Nanobody binding to Immunity protein 8 of a polymorphic toxin system

The surface the nanobody covers on Immunity protein 8, from Gammaproteobacteria, is made of several strands, the loops around them and a small piece of helix. It mixes hydrophobic side chains with acidic ones. All structures and outcomes here come from computation, and none from experiment.

Target sequence: MYARVKNIMSPDLDYGSFPDDPENCCVLIEVEIGPSESKGAEVFSFEVVTPAVVKSLPAPSWLRGYLLLPEFSWAGIEEAVNNLVAQCTGSDWGEVSNKLSRTLGWEFEGYEPHAT

Starting nanobody: QVQLQESGGGLVQAGGSLRLSCKASGISVSIALMTWYRQAPGKERELVALIAALGYIRTVDSVKGRFTISRDNVQNTVYLEMNNLKPEDTAVYYCNAYLTLKARRYWGQGTQVTVSS

In silico complex, binder last:
Amino acid sequence: MYARVKNIMSPDLDYGSFPDDPENCCVLIEVEIGPSESKGAEVFSFEVVTPAVVKSLPAPSWLRGYLLLPEFSWAGIEEAVNNLVAQCTGSDWGEVSNKLSRTLGWEFEGYEPHAT
Amino acid sequence: QVQLQESGGGLVQAGGSLRLSCKASGISVSIALMTWYRQAPGKERELVALIAALGYIRTVDSVKGRFTISRDNVQNTVYLEMNNLKPEDTAVYYCNAYLTLKARRYWGQGTQVTVSS
């Protein structure tokens, strides 16, 4: 099974626009990803950070759910997400979505598929 | 259960100040992207200011220099300090928490801010 990116957006920044300082920013990104052969999708998320923001972090820090870019770009975000999705294959959506969630935030994080 | 409770709104004269509070329970403000939005009657909800879990702060140009967002991890509360208020700042102000690792969003019920001329 292959997945496909169905939408990329930010609630904090219009698609195609730029933050005030593309070299010093932290931007929330939501992506809708689902099976290539269906119209369904689930929501995944991460924050784009630049080196200037990472340098100012309290240290040491563990980081998950971040995409480090030298500067903000929608093209760089799209390329990174498409590359990740292309590497996350499996026998069913459960396997694919679990692989994606190792890198991305996921709306169903921690859900038991068979919980009553 | 996650809950966000806004307070500190009210009626104030133009040029005045208010401090809004957003107290969280069921989540820690230290691991969330915390955002203040506002919505005036007949207008779309708009971002005012945010503070990321990493400490990055963004304030929109229309309130830059007048509004300051801050976070108190001990009290589990986010603040919006509003100075030099103008009638156009009149809106319902909403607190929002976003947990990036869960792609999950939570809203408060809002607090009314009314700025009279």

Numbering is sequential along each chain and follows no antibody scheme. Every mutation is in the binder, and each mutant is built on and compared with the baseline, the best design so far.

The p.Tyr98Leu, p.Leu101Met variant is predicted to be a much weaker binder than the baseline. In CDR3, Tyr98 lies against target Leu28, Glu30 and Ser45 and hydrogen-bonds to Glu30, while Leu101 touches target Arg64 and pairs backbones with Trp106. The mutant has no reliable docked structure, but leucine lacks both the ring and the hydroxyl that Tyr98 uses.

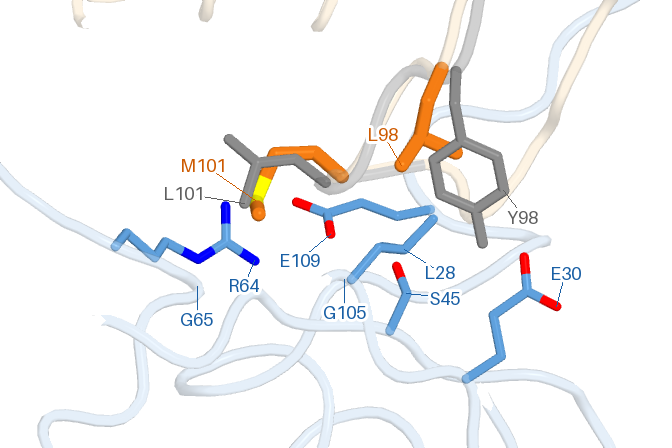
The p.Tyr98Leu and p.Leu101Met sites by target Leu28, Glu30 and Arg64, with old side chains gray, new ones orange and target residues blue. Here and below, any dashes link polar atoms that lie close in one sampled model; the text follows the consensus of the predictions, so the two can differ.

With p.Tyr98Arg and p.Arg104Gln in place, predicted binding is far weaker than for the baseline. Arginine at 98 could in principle pair with target Glu30, but it gives up the aromatic ring. Arg104, also in CDR3, normally hydrogen-bonds to the backbone of target Glu107. The binding position becomes uncertain, and either change could be responsible.

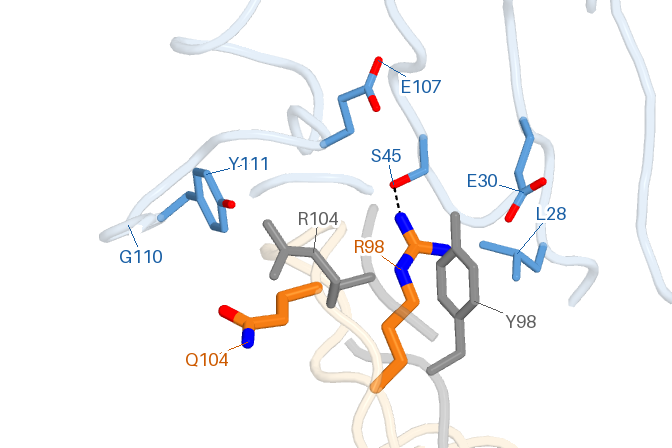
The p.Tyr98Arg and p.Arg104Gln sites with target Leu28, Glu30 and Glu107.

The pair p.Leu54Asp and p.Arg105Val sharply weakens predicted affinity. Leu54 in CDR2 rests on target Leu57 and Tyr66, and Arg105 in CDR3 only grazes target Pro11 and Glu30. No dependable complex emerges, though a carboxylate plausibly suits that hydrophobic patch poorly.

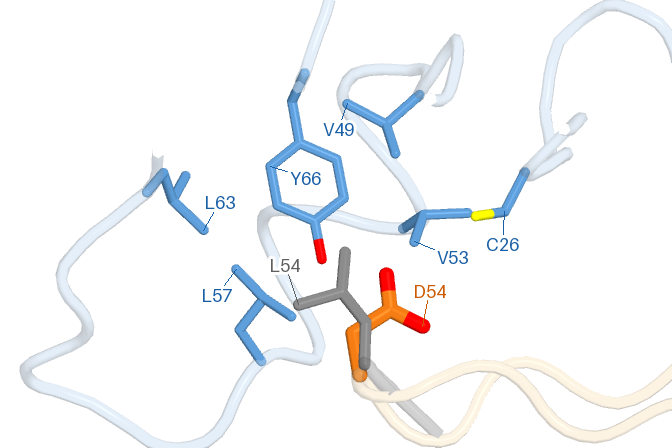
The p.Leu54Asp site near target Leu57 and Tyr66, overlaid on the baseline pose.

The p.Leu50Met, p.Tyr56His variant is modelled as a much weaker binder, with no settled orientation. In CDR2, Leu50 just brushes target Asp12, whereas Tyr56 covers target Cys25, Cys26 and Val53. The smaller, more polar histidine may cover them less well.

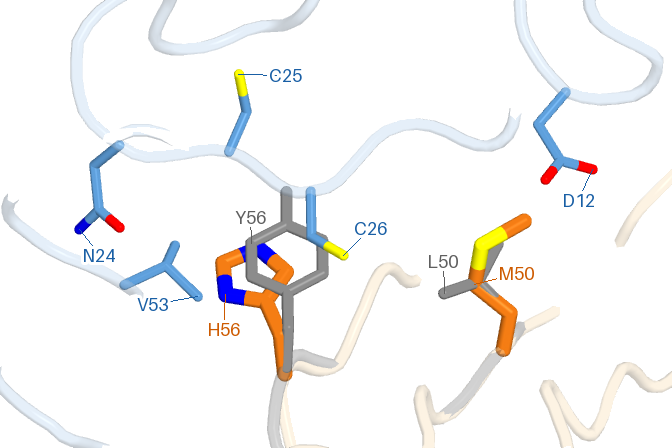
The p.Leu50Met and p.Tyr56His sites near target Asp12, Cys25, Cys26 and Val53, overlaid on the baseline pose.

With p.Ala53Leu and p.Ala103His, computed binding is far weaker. Ala53 in CDR2 makes slight contact with target Tyr66, and Ala103 in CDR3 nestles among target Val43, Phe44, Trp106 and Glu107. Both mutations add bulk, so crowding may be why the mutant cannot be placed reliably.

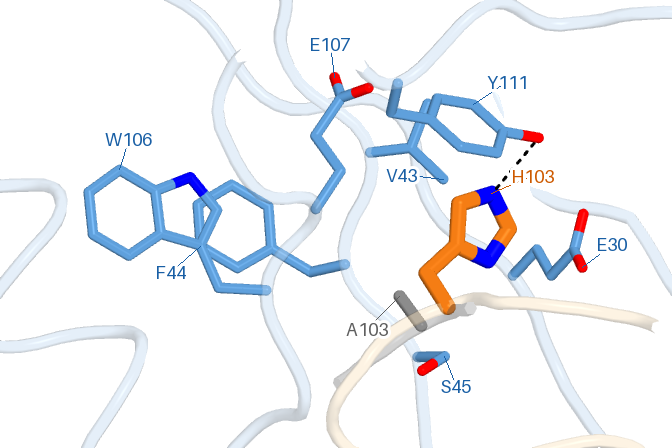
The p.Ala103His site among target Val43, Phe44, Trp106 and Glu107.

Combining p.Leu54Val and p.Arg105Thr greatly lowers predicted affinity and leaves the docking uncertain. Valine is still hydrophobic but may be too short to reach target Leu57 and Tyr66. Both mutants at 54 so far also remove a positive charge at 105 near target Glu30, an equally possible cause.

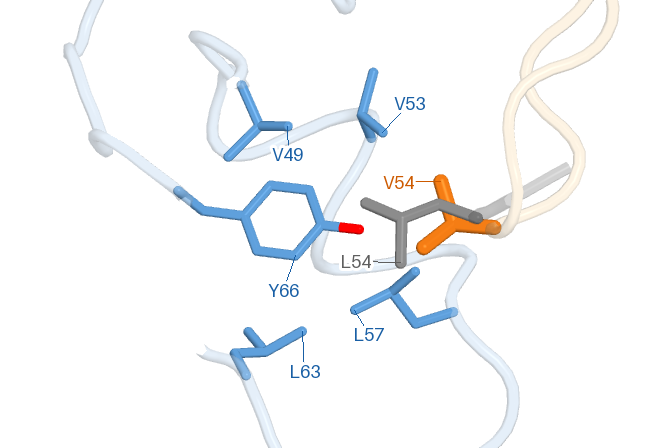
The p.Leu54Val site near target Leu57 and Tyr66, overlaid on the baseline pose.

The p.Tyr98Phe, p.Arg104Gly variant is predicted to bind much more weakly. Phe98 keeps the packing on target Leu28, Glu30 and Ser45 but cannot hydrogen-bond to Glu30. Gly104 loses the bond to the target Glu107 backbone, and binder Leu101 no longer pairs with target Trp106. Together these losses suggest that CDR3 needs its hydrogen bonds as well as its packing.

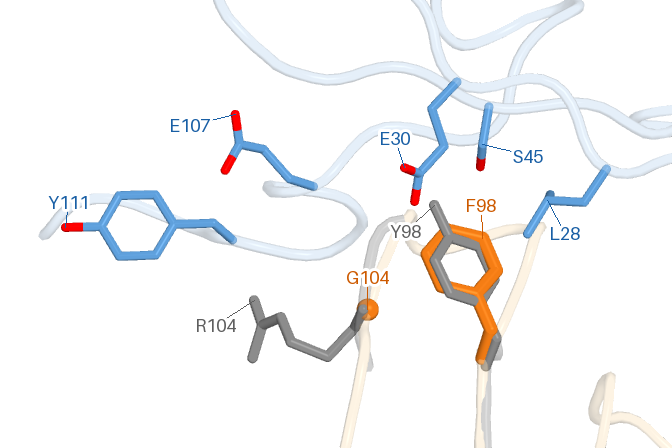
The p.Tyr98Phe and p.Arg104Gly sites with target Leu28, Glu30, Ser45 and Glu107.

With p.Arg58Tyr and p.Lys102Met in place, predicted binding is about the same. CDR2 position 58 trades a hydrogen bond to the target Asp12 backbone for packing and a hydrogen bond with target Asp20. In CDR3, Met102 leans on target Glu109 as the lysine does, and Thr100 gains contact with target Glu47. The exchanges appear to balance, and the starting design remains the baseline.

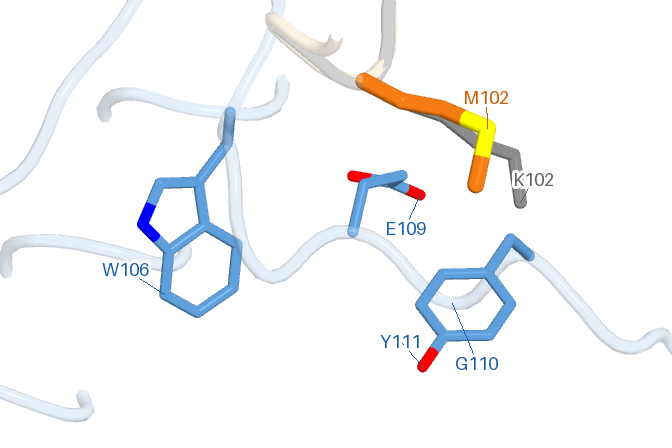
The p.Lys102Met site beside target Trp106 and Glu109.

The pair p.Ala32His and p.Leu50Tyr improves predicted affinity. Position 32 in CDR1 has no lasting target contact with either residue. Where Leu50 merely skims target Asp12, Tyr50 presses against it and hydrogen-bonds to the backbone of target Cys26. The longer, hydroxyl-tipped side chain is the likelier source of the gain, though it is not tested alone. Both mutations enter the baseline.

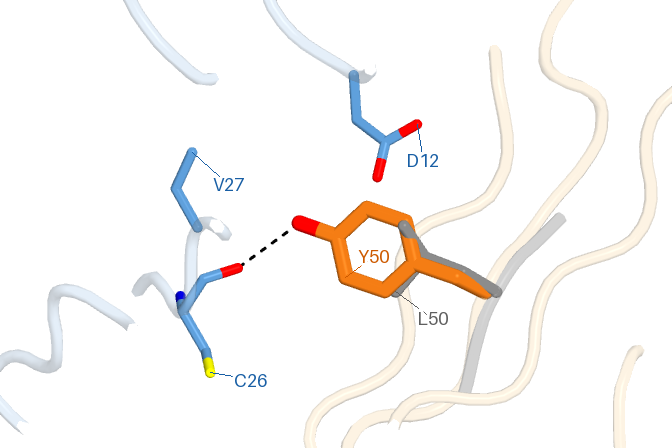
The p.Leu50Tyr site with target Asp12, Cys26 and Val27.

The p.Leu33Lys, p.Ala53Ser variant is modelled as a stronger binder than this baseline. Lys33 in CDR1 keeps the leucine's contact with target Leu28 and adds a salt bridge to target Asp12, a good use of a long hydrocarbon stem with a charged tip. Ser53 replaces a faint contact with target Tyr66 with backbone and side-chain hydrogen bonds to target Glu47. Binder Tyr37 loses a hydrogen bond to Asp12, apparently an affordable cost. Both mutations are carried forward.

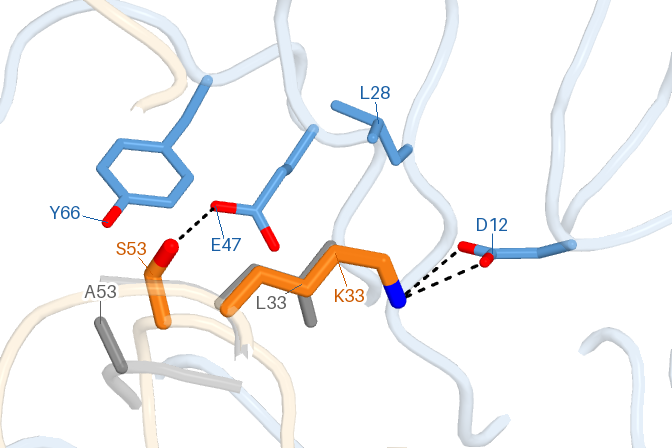
The p.Leu33Lys and p.Ala53Ser sites with target Asp12, Leu28, Glu47 and Tyr66.

With p.Thr100Val and p.Leu101Pro, computed binding is essentially unchanged. Val100 retains the backbone bond to target Ser45 and the contact with Phe46, and it rests against Glu47 where threonine hydrogen-bonds to it. Pro101 still pairs with the target Trp106 backbone but leaves Arg64, and binder Lys102 lifts off target Glu109. The surviving backbone bonds may matter more than these side chains. Neither mutation is kept.

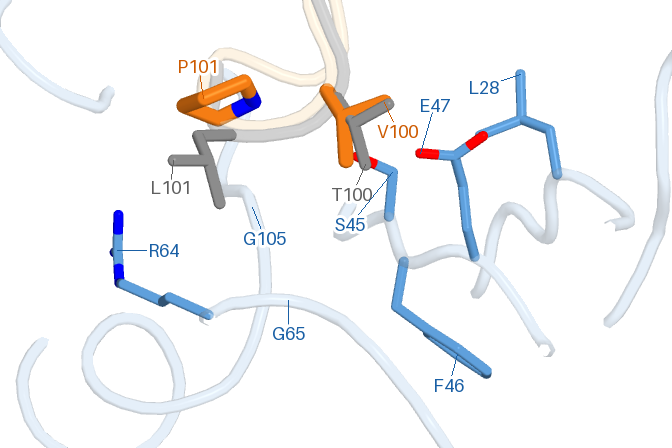
The p.Thr100Val and p.Leu101Pro sites with target Ser45, Phe46, Glu47 and Arg64.

Introducing p.Ile31Glu and p.Ser53Gly raises predicted affinity. Position 31 in CDR1 makes no steady target contact before or after, and Gly53 gives up both hydrogen bonds to target Glu47. The contacts do not explain the gain, but they suggest those bonds are dispensable. Both mutations join the baseline.

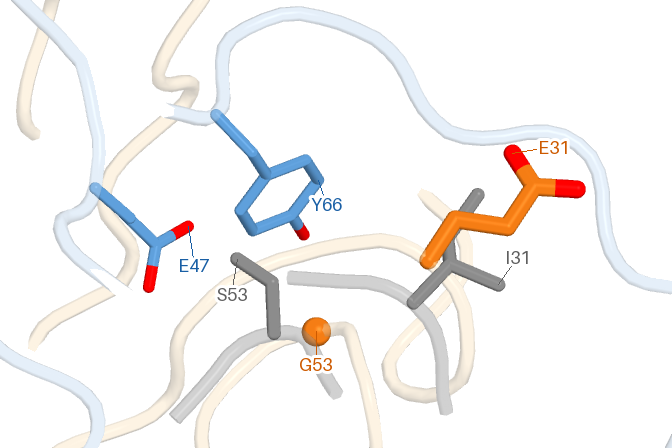
The p.Ile31Glu and p.Ser53Gly sites, with target Glu47 and Tyr66.

The p.Tyr50Met, p.Arg58Glu variant is expected to be a much weaker binder than the baseline. Met50 loses the tyrosine's packing on target Asp12 and only grazes Cys26, with no hydrogen bond. Glu58 drops the bond to the Asp12 backbone and puts a negative charge near target Asp20. Binder Leu47 and Ala52 also lose their contacts with Asp12 and Cys26, respectively. Lost anchoring and charge repulsion probably both contribute.

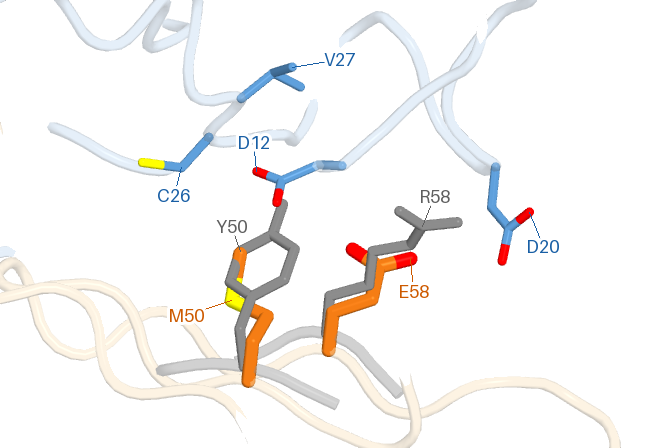
The p.Tyr50Met and p.Arg58Glu sites with target Asp12, Asp20 and Cys26.

With p.Leu54Lys and p.Thr100Val in place, predicted binding is far weaker, and no trustworthy pose is found. Valine at 100 is tolerated in an earlier mutant, so suspicion falls on the lysine, which would bring a charge to target Leu57 and Tyr66. The different backgrounds keep this tentative.

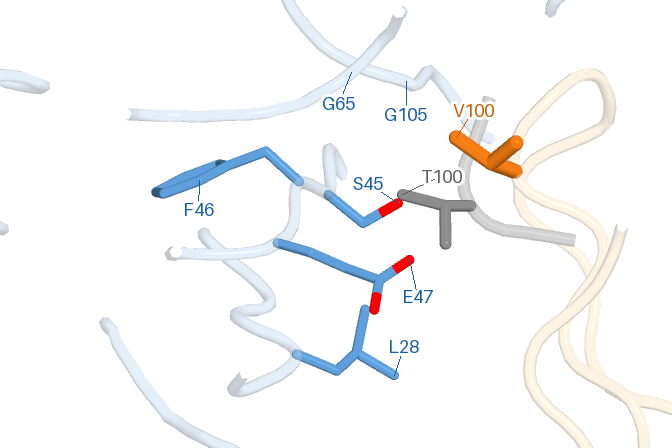
The p.Thr100Val site near target Ser45, Phe46 and Glu47, overlaid on the baseline pose.

The pair p.Tyr50Trp and p.Ala103Ile severely weakens predicted affinity and leaves the binder's placement in doubt. Tryptophan lacks the hydroxyl suited to the target Cys26 backbone. Isoleucine, like histidine before it, may overfill the space by target Val43, Phe44 and Trp106.

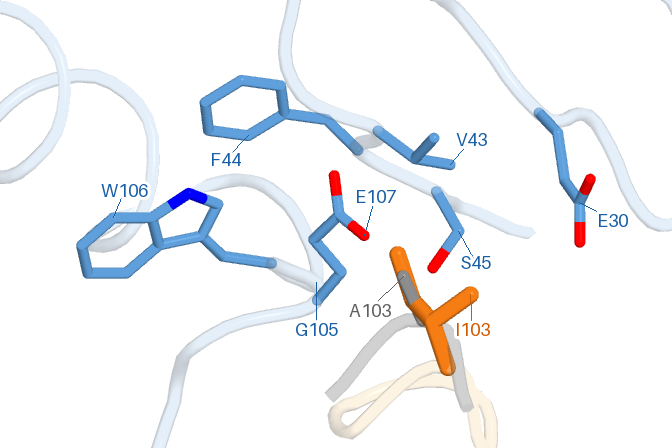
The p.Ala103Ile site among target Val43, Phe44 and Trp106.

The p.Tyr50Leu, p.Leu101Pro variant is computed to be a much weaker binder, with no dependable docked structure. Leucine cannot reproduce the tyrosine's hydrogen bond to target Cys26, and proline again removes the side chain that meets target Arg64. Each residue occurs in an earlier design that docks, so the combination or the changed background may be at fault.

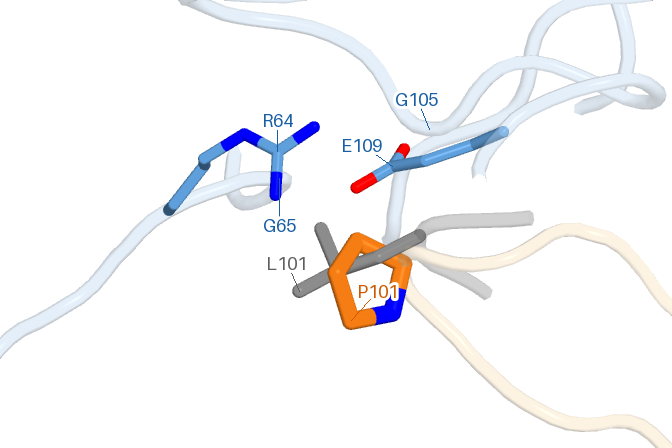
The p.Leu101Pro site near target Arg64 and Gly65.

The best design carries p.Ile31Glu, p.Ala32His, p.Leu33Lys, p.Leu50Tyr and p.Ala53Gly. It is predicted to bind far more strongly than the start, through a confidently modelled interface. That model also has salt bridges from binder Lys64 to target Asp20 and from binder Arg105 to target Glu30.

Final nanobody: QVQLQESGGGLVQAGGSLRLSCKASGISVSEHKMTWYRQAPGKERELVAYIAGLGYIRTVDSVKGRFTISRDNVQNTVYLEMNNLKPEDTAVYYCNAYLTLKARRYWGQGTQVTVSS

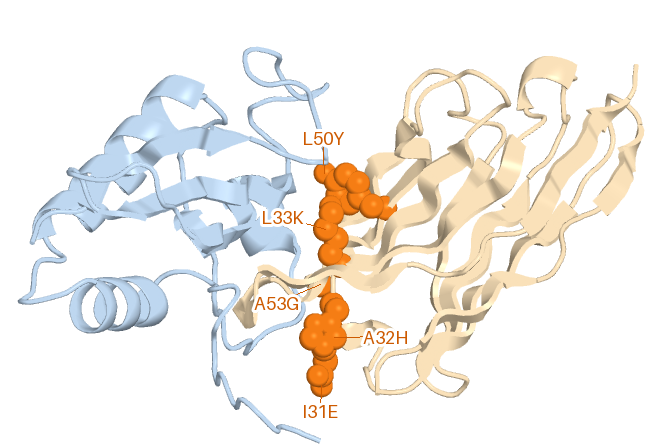
The whole final complex, with the target pale blue, the binder pale orange and side chains that differ from the start as orange spheres.

Since mutations come in pairs, preferences at single positions are inferences. The predictions favor a binder that engages target Asp12 with Lys33 and Tyr50, the tyrosine also reaching the Cys26 backbone. They favor Leu54 and Tyr56 over the hydrophobic patches at target Leu57 and Val53, and a small residue at 53. In CDR3 they favor Tyr98 bonded to target Glu30, backbone bonds from positions 100 and 101 to target Ser45 and Trp106, a compact Ala103, and arginines at 104 and 105. Side chains at 100 to 102 appear more forgiving. The predictions argue against charge at 54, bulk at 103, an acid at 58 near target Asp20, and giving up the tyrosines at 50 and 98.